Side-chain swaps in a minibinder against a Streptomyces ABM domain-containing protein

Target: MTIMTISTSAGPITVDTTEPVAGLHVYEIPADVSPLSEYRWILAHHEGRALAAFKSFDDATKAANAVSTYADWSRNAMTAANEISFGGNAERFGFQLMAHGGQHPNA

Starting binder: MEEIIRFFRENSKEIELFFLILGNNPEEFDSEEDYRDYKRFISALRRRDFEEAARLFERLRGSPKFRAIVEGHGRFARALERLREEERR

The two are predicted to dock like this:
């Protein structure tokens, strides 16, 4: 269990995260922070960059495992993005997130 | 301009990948206007409006955050280099 501070429109909050893949974290945005959203489970890179939002912990965790081999997620976000690109997995990465029910985190 | 439009047409999904991972934080842009232009650039790529994407790219070339993303993307950095060489002529 890892604690992270995340930025919200109401200011910073702390959340408990799990790390199903080294460098990828899953956390829930509390319902009182985002009461109207169905997609409160965030898959994020350890530098704090949200990759997708999901309806459940289970979906986010499965998505993390589905993309685990596309990059060394313990490295910085630019390096991970380049690994996905040079591995030829850019379209596949996006598809895996959507296939597990993910939505764009700022959509 | 024709080369950058072709690059966007051929690589739009990889460009979207980089901006999904690296460009989600509006506070990292120098201004609200720059972030707005950036979002319009991504929207143009998604709509395959590559002429509009090229116009927005020209407006964004001064944004430090946008440049950092572009320069970190090896293929995109090469295309930008060619465009700059063409402009010097």
């Amino acid at each position: 269990m890892t604690i992270m501070t995340i930025s919200t429109s109401a200011g910073p909050i702390t959340v408990d995260t799990t790390e199903p893949v080294a460098g990828l974290h899953v956390y829930e945005i509390p319902a009182d922070v985002s009461p109207l959203s169905e997609y409160r489970w965030i898959l994020a890179h350890h530098e704090g960059r949200a990759l997708a939002a999901f309806k459940s912990f289970d979906d986010a965790t499965k998505a993390a495992n589905a993309v685990s081999t596309y990059a060394d997620w313990s490295r910085n976000a630019m390096t991970a993005a380049n690994e996905i690109s040079f591995g030829g997995n850019a379209e596949r990465f996006g598809f895996q997130l959507m296939a597990h029910g993910g939505q764009h985190p700022n959509a | 301009m024709e080369e950058i439009i072709r690059f966007f047409r051929e690589n739009s999904k990889e460009i979207e990948l980089f901006f999904l991972i690296l460009g989600n934080n509006p506070e990292e842009f120098d201004s609200e206007e720059d972030y707005r232009d950036y979002k319009r650039f991504i929207s143009a790529l998604r709509r395959r409006d590559f002429e509009e994407a090229a116009r927005l790219f020209e407006r964004l070339r001064g944004s430090p955050k946008f440049r950092a993303i572009v320069e970190g993307h090896g293929r995109f950095a090469r295309a930008l280099e060619r465009l700059r060489e063409e402009e010097r002529r």

The site on this ABM domain-containing protein is largely helical, with nonpolar A77, M78, A81, I84, F86, A90 and F93 among polar N82, S85 and E91. Strand residues R49 to L51 and loop residues including H104 and N106 also contribute. All structures and outcomes here are computed, reflecting a model's assessment of the interface rather than measurements. Each variant is compared with the baseline, the best design so far, and only improvements carry forward.

Problem. Binder L22, in helix 1, lies against target A77 and M78, and its backbone hydrogen-bonds to R49. What does L22→Q do?

Solution. The predicted effect is neutral. Glutamine keeps those contacts and hydrogen-bonds to the A77 backbone, while binder N24 loses its bond to target N106, perhaps offsetting the gain.

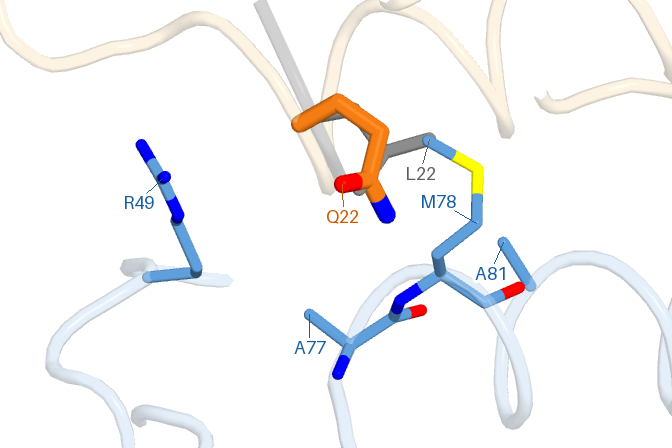
L22→Q, with the old side chain gray, the new one orange, and target R49, A77, M78 and A81 blue. Only one of the repeated predictions is pictured each time, with dashes for its possible hydrogen bonds; a bond that most other predictions lack is treated as absent in the text.

Problem. How does L22→W fare beside the same target residues, A77 and M78?

Solution. This variant is a poorer predicted binder. It cannot be placed reliably, but since glutamine is tolerated, tryptophan may simply be too bulky.

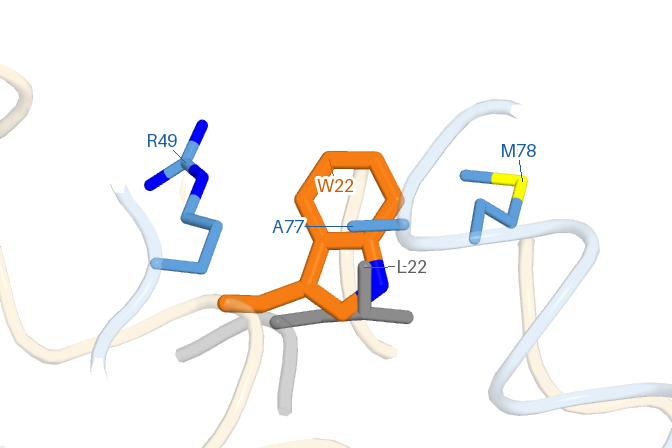
L22→W with target R49, A77 and M78.

Problem. Neighbouring binder I21 rests on target A77 and A81. What follows from I21→W?

Solution. The predicted effect is negative, and the binding geometry becomes uncertain. Plausibly the space over these alanines cannot hold an indole ring.

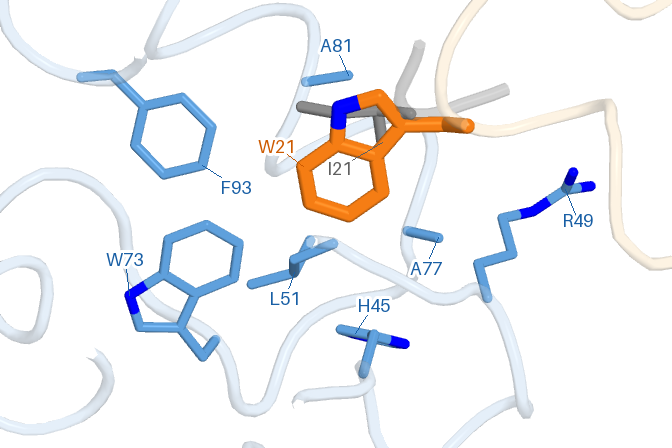
I21→W amid target residues including L51, A77, A81 and F93.

Problem. Binder R46, in helix 2, only grazes target H104. Does R46→P matter?

Solution. Predicted binding is about the same. Proline makes no lasting target contact, and although it often disrupts helices, no cost is apparent here.

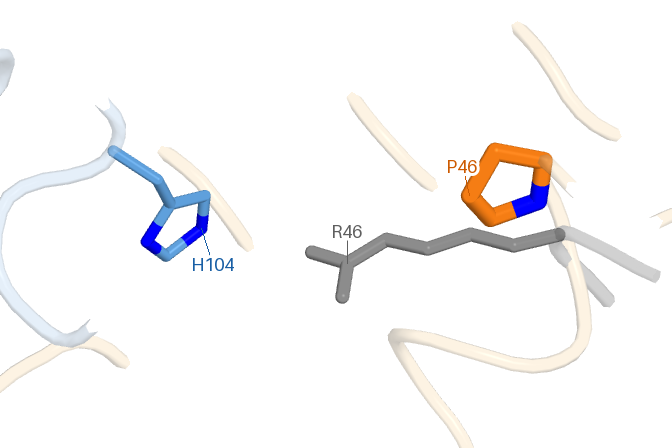
R46→P with target H104.

Problem. Binder G74, in helix 5, just brushes target N82 and F86. What happens with G74→V?

Solution. The result is a better predicted binder and becomes the baseline. Valine meets F86, and its backbone hydrogen-bonds to N82. It probably gives the aromatic ring a nonpolar partner that glycine cannot supply.

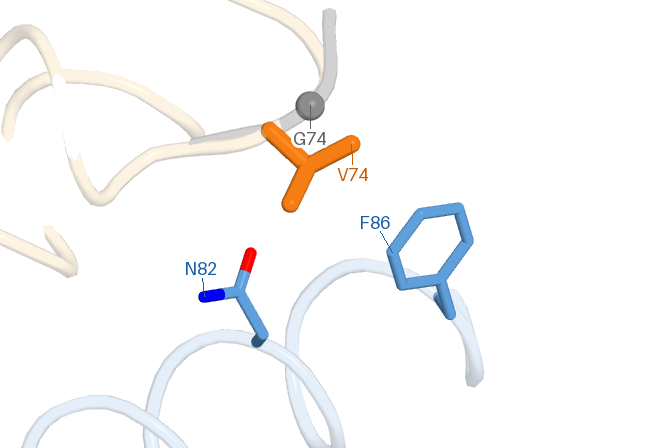
G74→V beside target N82 and F86.

Problem. Binder F18, in helix 1, spreads across target M78, A81, N82 and S85. What does F18→L do?

Solution. Its predicted effect is negative. No dependable arrangement emerges, though leucine presumably covers this patch less fully than a broad ring.

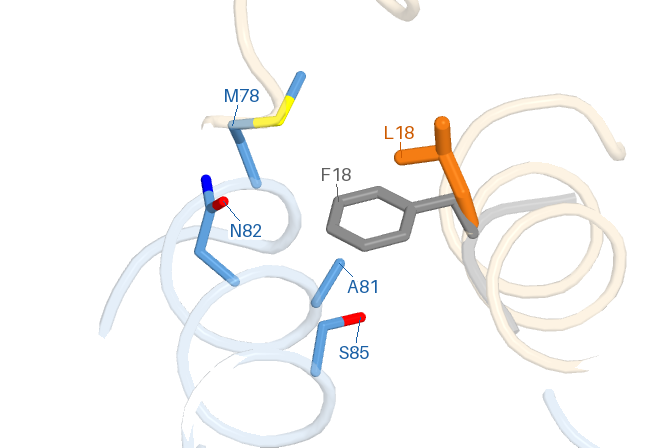
F18→L with target M78, A81, N82 and S85.

Problem. Binder loop residue N25 has only glancing contact with target R49 and N106. How does N25→G fare?

Solution. It gives a poorer predicted binder with no trustworthy placement. The contacts do not explain this; glycine may loosen the loop.

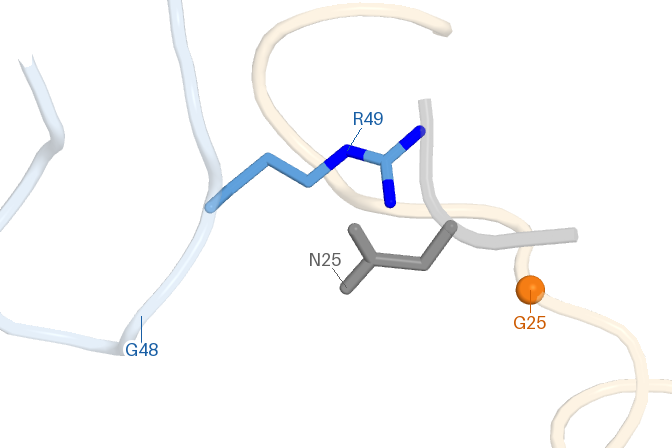
N25→G near target G48 and R49.

Problem. Binder E14, in helix 1, touches and hydrogen-bonds to target S85. What comes of E14→D?

Solution. The predicted effect is positive, so D14 joins V74 in the baseline. Aspartate makes the same contacts, leaving the gain unexplained, although a shorter chain may sacrifice less freedom in forming the bond.

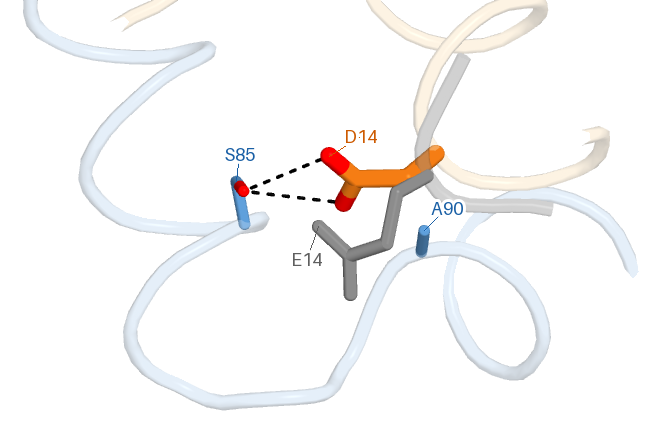
E14→D with target S85 and A90.

Problem. Binder I21 now contacts target L51, A77, A81 and F93. What does I21→L change?

Solution. Predicted binding stays level, and I21 remains. Leucine keeps L51 and A81, gives up A77 and F93, and bonds to R49 through its backbone, while binder L17 reaches target A81. Unlike tryptophan, a residue of similar size seems to be accommodated.

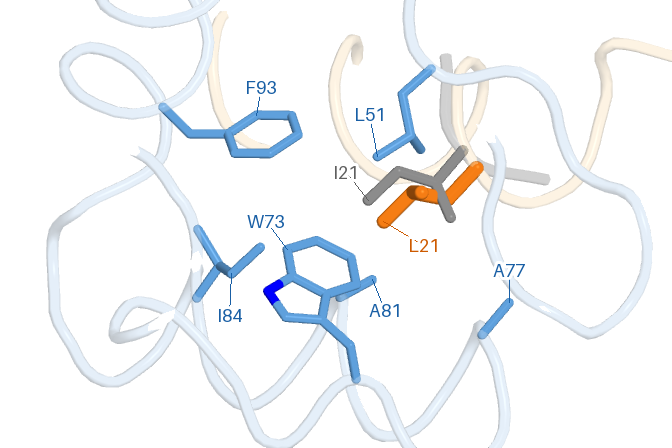
I21→L among target residues including L51, A77, A81 and F93.

Problem. Binder L20, in helix 1, leans on target F93. What about L20→M?

Solution. The predicted effect is neutral. Methionine still meets F93, apparently an adequate nonpolar substitute, although binder I21 leaves target A77 and binder R75 loses its bond to the target S85 backbone.

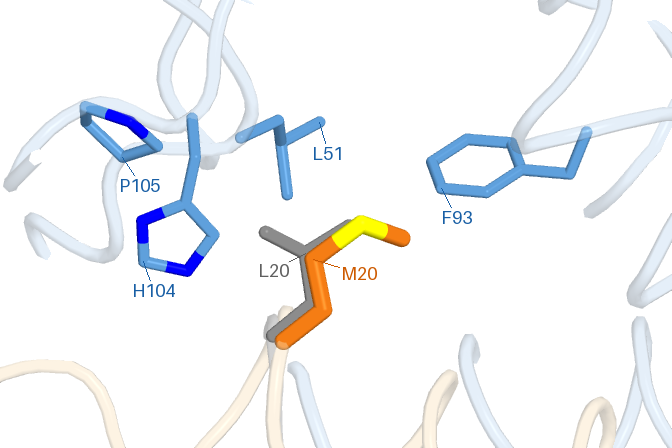
L20→M with target L51, F93, H104 and P105.

Problem. In this baseline, binder R46 hydrogen-bonds to target H104. What does R46→S do?

Solution. The variant is a comparable predicted binder. Serine has no persistent target contact, and binder I21 loses target A77. As with proline, the arginine appears dispensable.

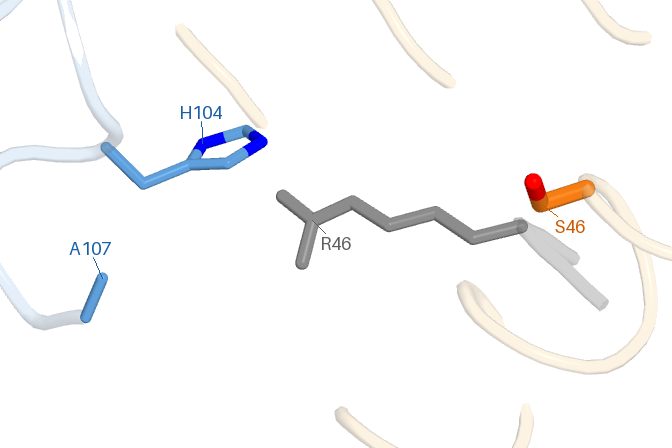
R46→S with target H104 and A107.

Problem. Binder R75, in helix 5, hydrogen-bonds to the backbone of target S85. How does R75→M fare?

Solution. Here the predicted effect is negative. Methionine finds no stable contact, binder F18 loses target S85, and binder V74 loses its bond to target N82. Arginine's hydrogen-bond donors, absent from methionine's side chain, may help seat this region.

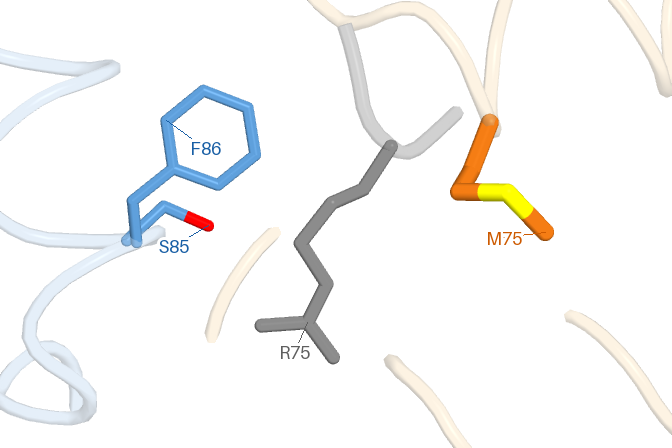
R75→M beside target S85 and F86.

Problem. Binder L17, in helix 1, sits against target I84, A90 and F93. What follows from L17→I?

Solution. A better predicted binder results, and I17 is kept. Isoleucine retains A90 and F93 but not I84, and binder K13 gains target A90. Binder F18, I21 and R75 lose contacts with target S85, A77 and the S85 backbone, respectively. These changes do not readily explain the improvement; the different branching may seat the helix better.

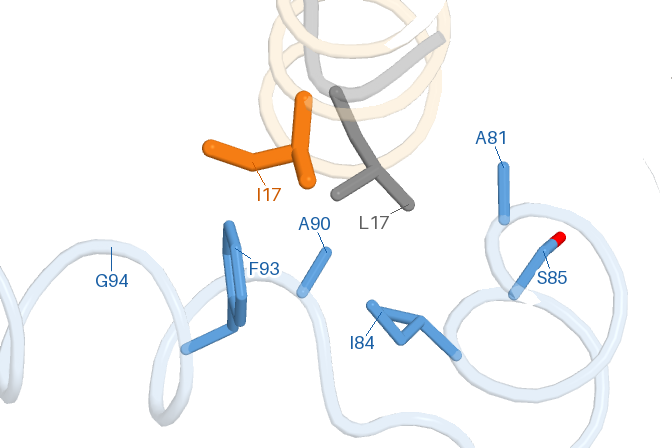
L17→I with target residues including I84, A90 and F93.

Problem. With D14 and I17 in place, binder F18 covers target M78, A81 and N82. What does F18→L do now?

Solution. The predicted effect is strongly negative. Leucine reaches only M78. Binder I17 gains target I84, I21 trades target F93 for A77, K13 loses target A90, and binder H73 bonds to target S85 as R75 lets go. These shifts suggest that the ring helps position the wider interface.

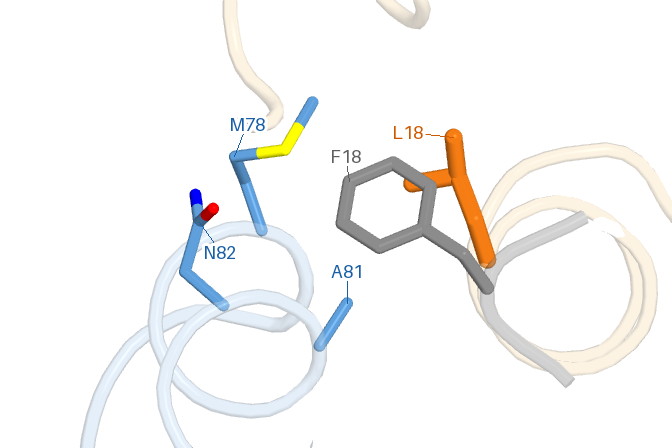
F18→L with target M78, A81 and N82.

Problem. Binder A68, in helix 4, scarcely reaches target M78. Does A68→S make a difference?

Solution. Predicted binding is essentially unchanged. Serine also just skims M78, probably too lightly for its hydroxyl to matter.

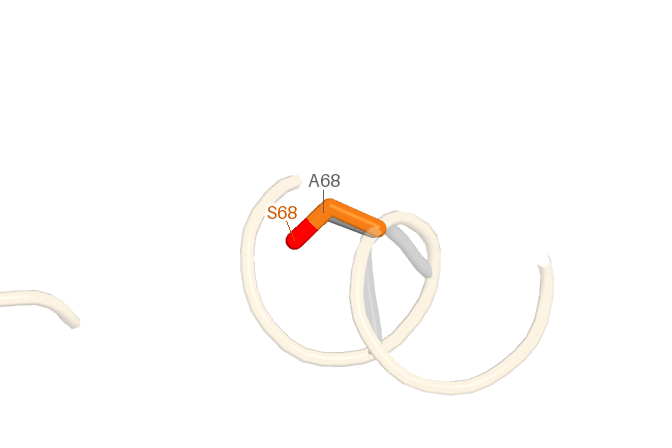
A68→S, with no target residue near enough to draw.

Problem. Binder V70, also in helix 4, has no consistent contact with the target. What does V70→I do?

Solution. The predicted effect is positive, and the swap is kept. Isoleucine likewise stays off the target, but binder L22 gains target A81. Any benefit is presumably indirect, perhaps through packing within the binder.

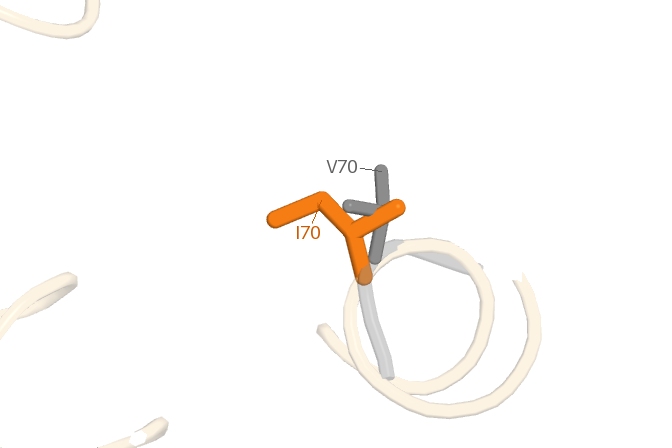
V70→I, with no target residue close enough to show.

The best design combines E14→D, L17→I, V70→I and G74→V. It is a far better predicted binder than the start, with a confidently modelled interface.

Final binder: MEEIIRFFRENSKDIEIFFLILGNNPEEFDSEEDYRDYKRFISALRRRDFEEAARLFERLRGSPKFRAIIEGHVRFARALERLREEERR

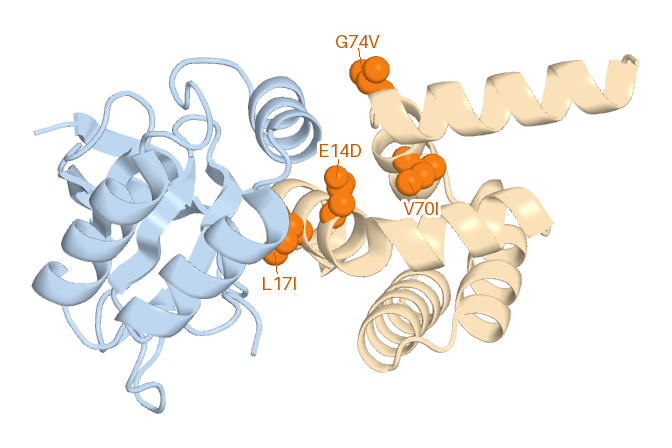
The final complex, with the target pale blue, the binder pale orange and the changed side chains as orange spheres.

The predictions favor a nonpolar face on binder helix 1: aromatic F18 over target M78, A81 and N82, I17 against A90 and F93, and a medium aliphatic residue at 21 against L51 and A81. Binder position 20 also accepts methionine, and 22 accepts glutamine. Around this face, they favor binder D14 and R75 hydrogen-bonding to target S85, binder V74 against target N82 and F86, and isoleucine at 70 away from direct contact. Binder positions 46 and 68 appear tolerant. The swaps to avoid, by these predictions, are tryptophan at 21 or 22, leucine at 18, glycine at 25 and methionine at 75.